Redesigning a minibinder against an AAA+ ATPase domain-containing protein

The target is an AAA+ ATPase domain-containing protein, possibly just one domain of it.

Target sequence: MPTRILLEGRPGAGKTTALRRLAALLPARAATGFTTEEIRQSGNRVGFALETLAGRRDVLAHVDLPGPPRVGKYGVDLGVMERLALPSLRPAAAEEATGRLVLIDELGRMELACTAFREAVITLFAADIDVVATVHAHRDPFTDALKRRADIEVVHLTPANRDGLPGQLAARLRGPRTHGRPPSHS

Starting binder sequence: RRRRGRRGRRRRRRRRRRRLEELRSMRNAEEIRALYRRMTEGADAAFMASLDDEEQQQFYEVLFAALAR

Computed backbone of the complex, before any changes:
């Protein structure tokens, strides 16, 4: 079975850092996906940048963007999701679709405002693909439904475990691959 | 124009039940994704937008379970 992990933490718990450390510990997996981080001006959060693991970066959300859509005070640039995020989640070829590792930071309100991203996530969590995605501890209908799946492990990132957790996850993801295993049920 | 009365609540509950039953009976992943697109971007999007958080969560739970089969 593929490894499917939701890394849940409160704001500021270090989810982005943990996911980046995990990627750095697994260079042989050639992980794809993206992270997000805050944009600050004069100490004030004014937006969010999206950066793919391949190093492409653009402004995902900003107070100065018009939308639609808007999430809180931020306009969301769906073009950034379409040009950067979605390609980083797609398998390169059909033969390479299985056994890939995809890292997503974050299944958040701004990213999920992109309907195509919601569909991509639904597809990833049904495919023979290893996925580690970060989520907020706050309630959200989409991610709360994911957290209730029996085949998805929710791992809580806390100050007590955040330094060791990336190494522990990396060890699990280096072990025997689950792709190609026969179904145990139907 | 939203209906918040007793009659509107019954109609919304029946439509939700039918969509959930439809999802549970599907075995084809492409059919399930097509229903998802219809419910989120297509003809039924206004109905889906009218659902509260708990109702939306139930829809996604059924959707994910159907795709896992």
């Amino acid at each position: 079975m593929p490894t499917r992990i939701l890394l849940e933490g409160r704001p500021g718990a270090g989810k982005t850092t943990a996911l980046r450390r995990l990627a750095a510990l697994l260079p042989a997996r050639a992980a794809t996906g993206f992270t997000t981080e805050e944009i600050r001006q004069s100490g004030n959060r004014v937006g969010f940048a999206l950066e793919t693991l391949a190093g492409r970066r653009d402004v995902l959300a900003h107070v100065d963007l018009p939308g639609p859509p808007r999430v809180g005070k931020y306009g969301v640039d769906l073009g950034v999701m379409e040009r950067l995020a979605l390609p980083s989640l797609r398998p390169a070829a059909a033969e390479e679709a299985t056994g890939r590792l995809v890292l997503i930071d974050e299944l958040g309100r701004m990213e999920l405002a992109c309907t195509a991203f919601r569909e991509a996530v639904i597809t990833l969590f049904a495919a023979d693909i290893d996925v580690v995605a970060t989520v907020h501890a706050h309630r959200d209908p989409f991610t709360d439904a994911l957290k209730r799946r029996a085949d998805i492990e929710v791992v809580h990132l806390t100050p007590a475990n955040r330094d060791g957790l990336p190494g522990q996850l990396a060890a699990r993801l280096r072990g025997p691959r689950t792709h190609g295993r026969p179904p145990s049920h139907s | 124009r939203r209906r918040r009365g007793r009659r509107g609540r019954r109609r919304r509950r029946r439509r939700r039940r039918r969509r959930l039953e439809e999802l549970r009976s599907m075995r084809n992943a492409e059919e399930i994704r097509a229903l998802y697109r219809r419910m989120t971007e297509g003809a039924d999007a206004a109905f889906m937008a009218s659902l509260d958080d708990e109702e939306q969560q139930q829809f996604y739970e059924v959707l994910f379970a159907a795709l896992a089969r």

All structures and outcomes here are computed rather than measured, with each replacement's effect inferred from how a prediction model rates the interface.

1. What happens when phenylalanine 64, in the binder's fourth helix, is changed to tyrosine? Prediction: computed binding goes down sharply. Phe64 rests against the target's Ile122, Phe142, Ala145, Leu146 and Arg149, and has a backbone hydrogen bond with Arg149. With tyrosine, the binder cannot be placed reliably. The only addition is a hydroxyl, which suggests that this largely hydrophobic patch has little tolerance for extra length or polarity.

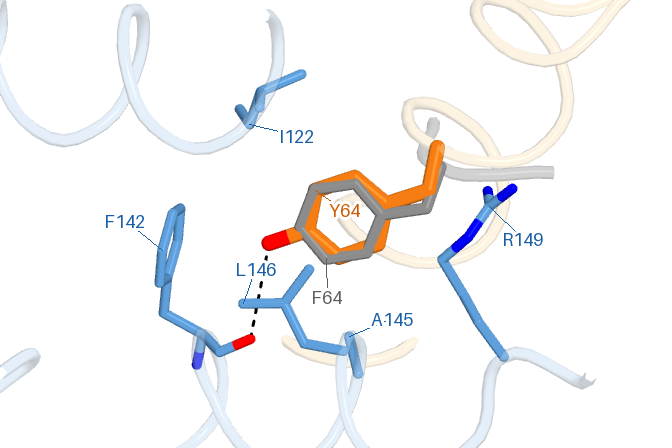
Phenylalanine 64 to tyrosine, with the old side chain in gray, the new one in orange, and target residues Ile122, Phe142, Ala145, Leu146 and Arg149 in blue. The close-ups each come from a single predicted structure, whose polar contacts are dashed; the description keeps to bonds found in a majority of the models.

2. How about changing the same binder residue, phenylalanine 64, to glutamate? Prediction: the variant is predicted to bind much worse. Again, no dependable bound arrangement emerges. Glutamate might seem a partner for the target's Arg149, but it gives up the ring and probably puts a charge among nonpolar side chains, where shedding water is costly.

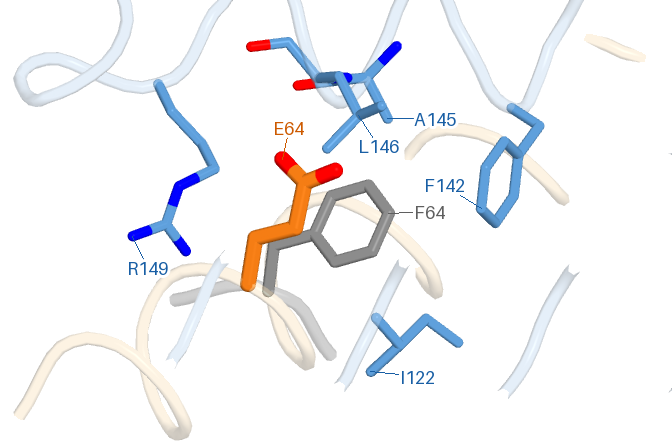
Phenylalanine 64 to glutamate, overlaid on the earlier design's pose beside target Ile122, Phe142, Ala145, Leu146 and Arg149.

3. What comes of two replacements in the binder's fourth helix, aspartate 53 to tryptophan and glutamine 56 to tyrosine? Prediction: a large predicted loss. Both original residues lie against the target's Pro141, and with the new pair the binder's position becomes uncertain. Aromatic rings often stack well on proline, but these may be too bulky here. This variant cannot separate their effects.

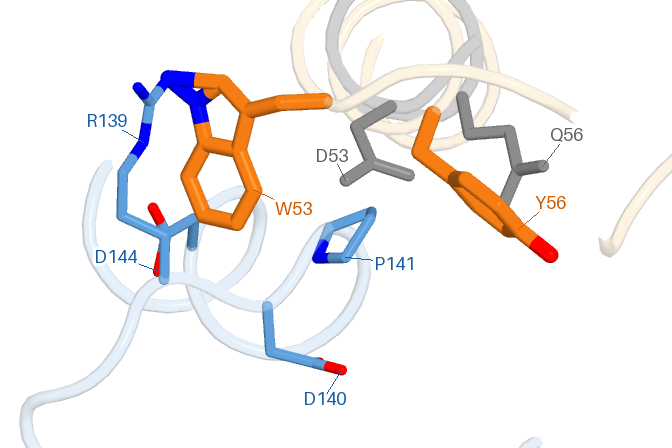
Aspartate 53 to tryptophan and glutamine 56 to tyrosine, with target Arg139, Asp140, Pro141 and Asp144.

4. Does changing leucine 67 to isoleucine, near the binder's C-terminus, matter? Prediction: computed binding stays about the same. Leucine touches the target's Ile122, and isoleucine keeps that contact while also reaching Ala126. The two are equally sized hydrophobic side chains and seem to do much the same job. Leu67 stays.

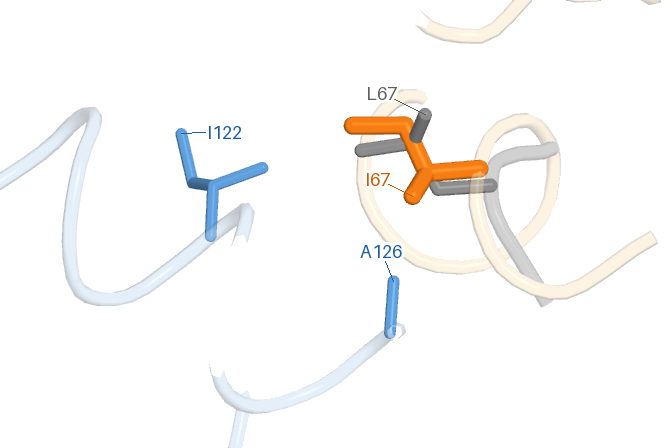
Leucine 67 to isoleucine, with target Ile122 and Ala126.

5. What is the effect of changing tyrosine 36 to histidine in the binder's second helix? Prediction: predicted affinity is essentially unchanged. Tyrosine sits against the target's Glu119 and Ile122, while histidine meets these and Arg118 too. A smaller polar ring apparently fits without offering any net benefit, and the replacement is not kept.

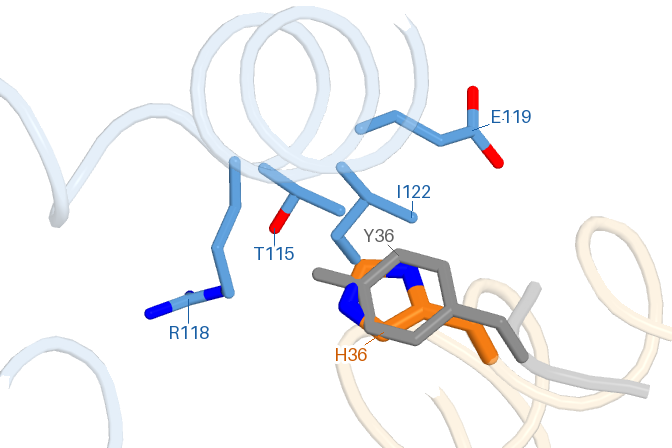
Tyrosine 36 to histidine, with target Thr115, Arg118, Glu119 and Ile122.

6. And glutamate 41 to leucine, further along that binder helix? Prediction: no real change in computed binding. Either side chain leans on the target's Thr115, so this contact does not appear to need a negative charge. The starting binder remains the best design so far.

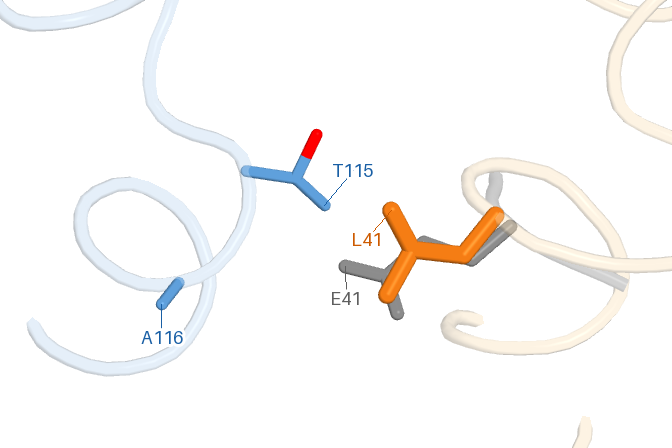
Glutamate 41 to leucine, with target Thr115 and Ala116.

7. How does the binder fare with tyrosine 36 changed to phenylalanine? Prediction: it is predicted to bind better. The ring keeps tyrosine's contacts with the target's Glu119 and Ile122 and adds Thr115 and Arg118. Without the hydroxyl, it may settle more comfortably against the nonpolar parts of these side chains. Histidine also reaches Arg118 without a gain, so the fully hydrophobic ring is probably what helps. This becomes the best design so far.

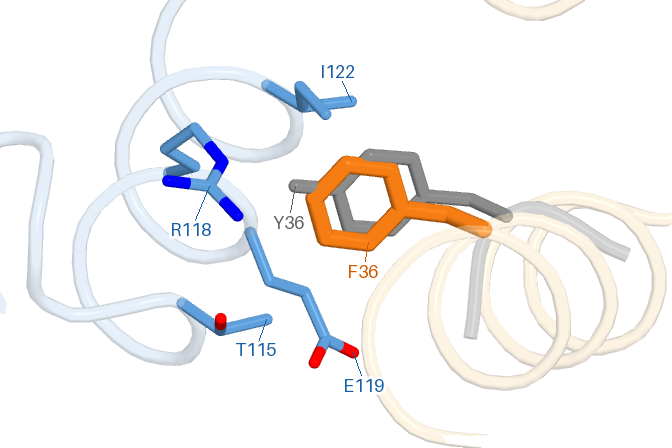
Tyrosine 36 to phenylalanine, with target Thr115, Arg118, Glu119 and Ile122.

8. What if the binder's arginine 33, in the second helix, goes to threonine while aspartate 53 goes to lysine? Prediction: the pair is predicted to weaken binding. Arg33 lies along the target's Glu119, which the shorter threonine only grazes. Lys53 still meets the target's Pro141, but brings a positive charge near its Arg139. Lost packing, charge repulsion or both could be responsible, and neither replacement is kept.

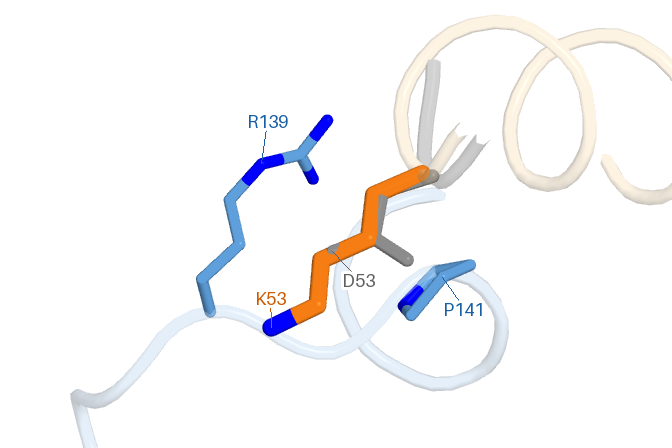
Aspartate 53 to lysine, with target Arg139 and Pro141.

9. What does changing the binder's arginine 33 to phenylalanine do? Prediction: computed binding goes up. Phe33 holds on to the contact with the target's Glu119 and extends to Ile122, while the binder's Leu67 loses touch with that isoleucine. Covering hydrophobic surface with a ring seems more valuable here than keeping a positive charge near Glu119. Phe33 joins Phe36 in the best design so far.

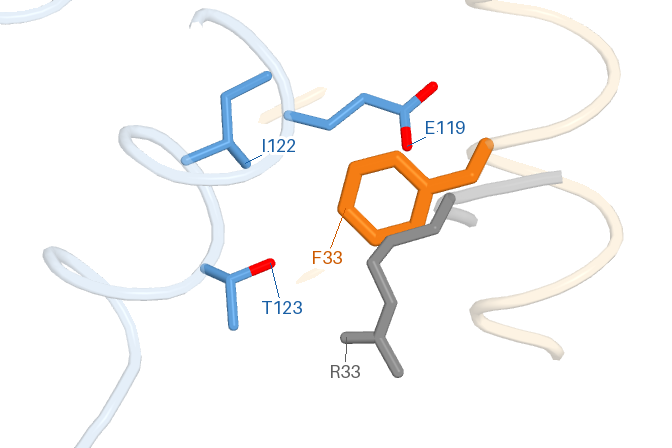
Arginine 33 to phenylalanine, with target Glu119, Ile122 and Thr123.

10. Next, what about threonine 40 to glutamine in the binder's second helix? Prediction: predicted affinity is lower. Threonine nestles against the target's Arg118, whereas glutamine hydrogen bonds to it and lies against Thr115. Meanwhile, the binder's Glu41 loses both its hydrogen bond and its packing with Thr115. The longer side chain may be displacing its neighbor, so the new bond comes at a price. Thr40 stays.

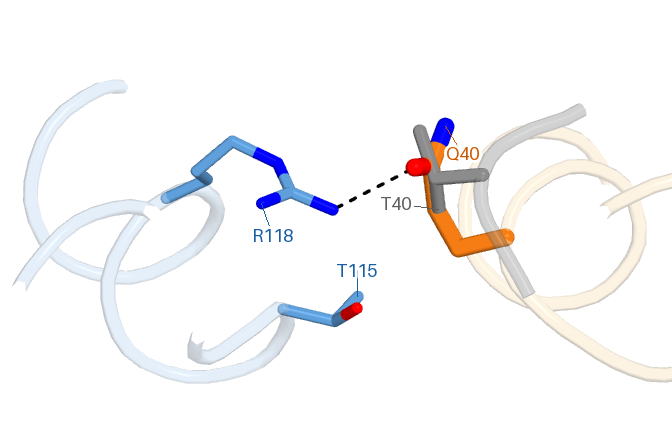
Threonine 40 to glutamine, with target Thr115 and Arg118.

11. What happens with the binder's glutamine 56 changed to tyrosine on its own? Prediction: computed binding falls steeply. Glutamine touches the target's Pro141, and tyrosine leaves no trustworthy pose to inspect. A rigid ring may not fit where the flexible side chain does. This replacement could therefore account for the loss in variant 3, although tryptophan 53 is never tested alone.

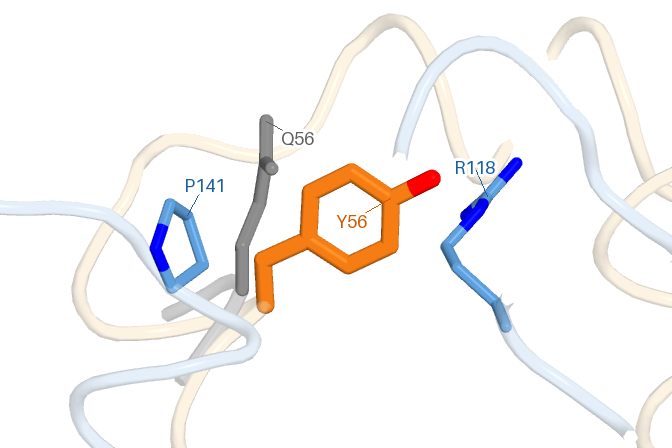
Glutamine 56 to tyrosine, with target Arg118 and Pro141.

12. How do glutamate 41 to aspartate and methionine 48 to phenylalanine, in the binder's second and third helices, work together? Prediction: a predicted gain. Asp41 still rests on the target's Thr115 but lacks glutamate's hydrogen bond to it, and position 48 has no lasting target contact before or after. These contacts do not explain the improvement, and neither replacement can be credited alone. Both carry forward into the best design so far.

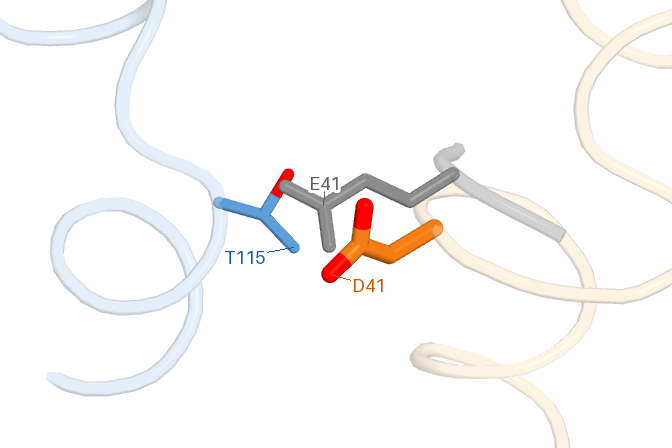
Glutamate 41 to aspartate, with target Thr115.

13. Does changing alanine 46 to glutamate, in the binder's third helix, make a difference? Prediction: the variant is predicted to bind about as well. Neither residue consistently touches the target, so the added charge presumably has little to act on. Ala46 is retained.

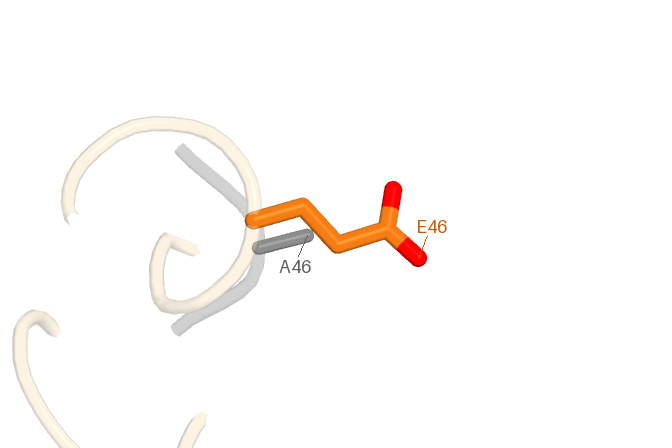
Alanine 46 to glutamate, with no target residue near enough to show.

14. How does phenylalanine 64 to glutamate play out in the current binder? Prediction: predicted affinity is far lower. Phe64 still covers the target's Ile122, Phe142, Ala145, Leu146 and Arg149, and with glutamate the complex again has no convincing arrangement. The gains made elsewhere apparently cannot make up for this ring.

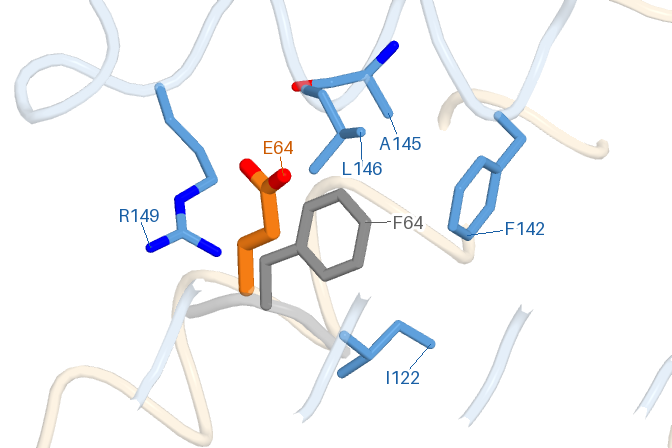
Phenylalanine 64 to glutamate, superimposed on the earlier design's pose with target Ile122, Phe142, Ala145, Leu146 and Arg149.

15. What about arginine 4 to leucine, in the binder's first helix? Prediction: computed binding holds roughly level. Neither side chain makes a persistent contact with the target, and removing one charge from this arginine-rich stretch seems to matter little. The replacement is dropped.

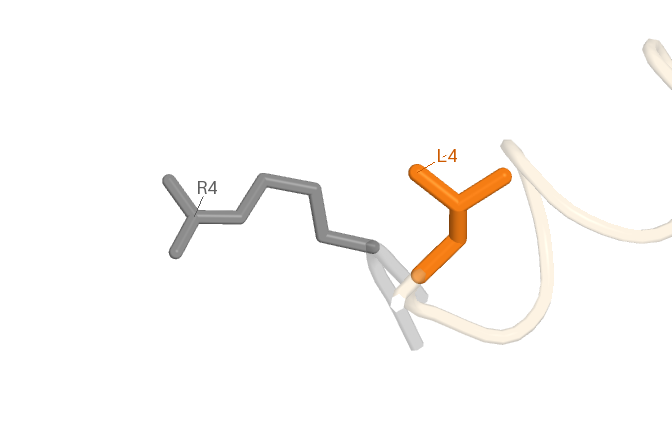
Arginine 4 to leucine, with the old binder overlaid on the new pose and no target residue within drawing distance.

16. What follows from changing glutamate 55 to leucine in the binder's fourth helix? Prediction: the variant is predicted to bind worse. Neither residue stays in touch with the target, so contacts offer no explanation. An indirect effect on the helix is possible, and Glu55 stays.

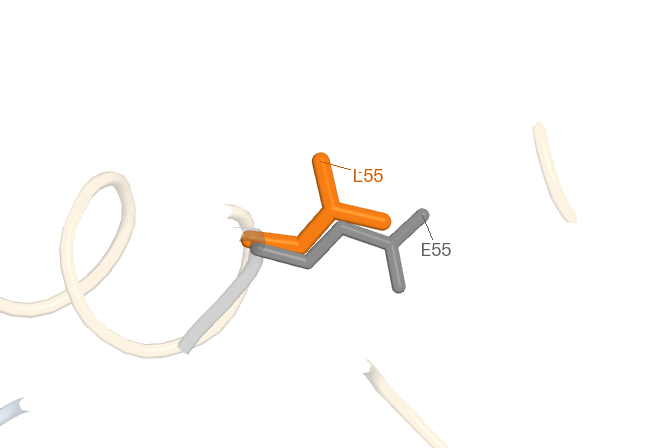
Glutamate 55 to leucine, with no target residue close by to draw.

17. What happens when the binder's phenylalanine 36 goes to glutamate? Prediction: computed binding goes down. The ring's packing against the target's Thr115, Arg118, Glu119 and Ile122 gives way to a salt bridge with Arg118 and a like charge close to Glu119. The binder's Thr40 and Asp41 gain hydrogen bonds to the target's Arg118 and Thr115, respectively. However, binder Tyr60 loses its hydrogen bond to Arg118, and binder Leu63 comes away from Ile122. Repulsion and lost packing probably outweigh the new polar contacts, so Phe36 stays.

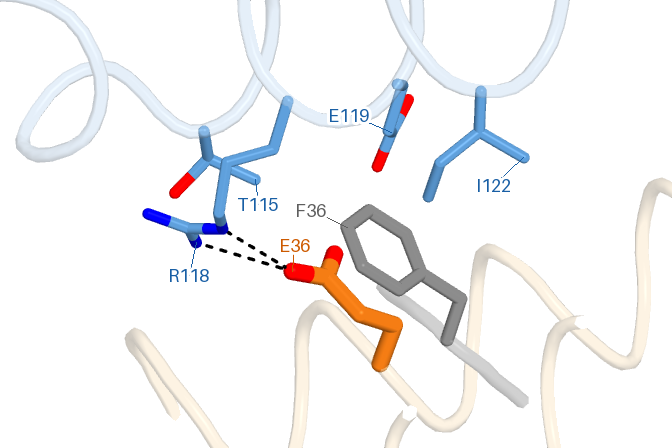
Phenylalanine 36 to glutamate, with target Thr115, Arg118, Glu119 and Ile122.

The best design overall is variant 12, which carries arginine 33 to phenylalanine, tyrosine 36 to phenylalanine, glutamate 41 to aspartate and methionine 48 to phenylalanine. It is predicted to bind far better than the starting binder, and its interface is modelled with confidence.

Final binder sequence: RRRRGRRGRRRRRRRRRRRLEELRSMRNAEEIFALFRRMTDGADAAFFASLDDEEQQQFYEVLFAALAR

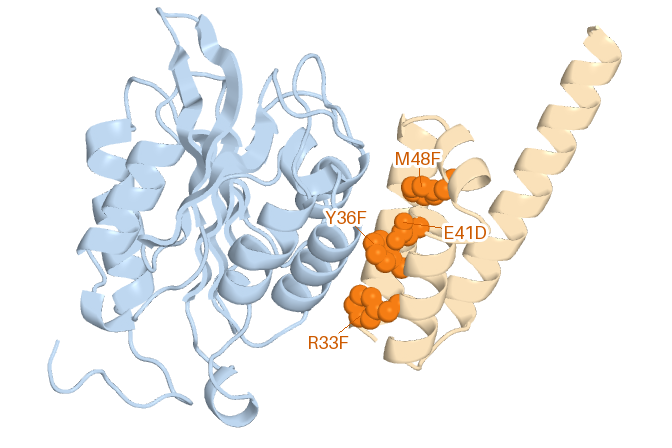
The whole final complex, with the target in pale blue, the binder in pale orange, and side chains that differ from the start as orange spheres.

So what does this target want? The predictions favor hydrophobic cover around its Ile122, supplied by the binder's second and fourth helices. Phenylalanine is the preferred residue among those tried at binder positions 33, 36 and 64, with Leu63 alongside. Position 64, which also meets the target's Phe142, Ala145 and Leu146, looks especially strict.

Around that core, the final model pairs binder Arg37 with target Glu119, binder Glu54 with target Arg139, and binder Glu61 with target Arg148. The binder's Gln57 and Tyr60 hydrogen bond to the target's Arg139 and Arg118, respectively, and join binder Asp53 and Gln56 around the target's Pro141. Most of these contacts are not tested individually. The predictions also favor compact threonine at binder position 40, and Asp41 with Phe48 as a pair.

They argue against tyrosine or glutamate at binder position 64, tyrosine at 56, glutamate at 36, glutamine at 40, leucine at 55, and Thr33 combined with Lys53. On this surface, they favor keeping well-fitted packing over trading it for a new hydrogen bond or salt bridge.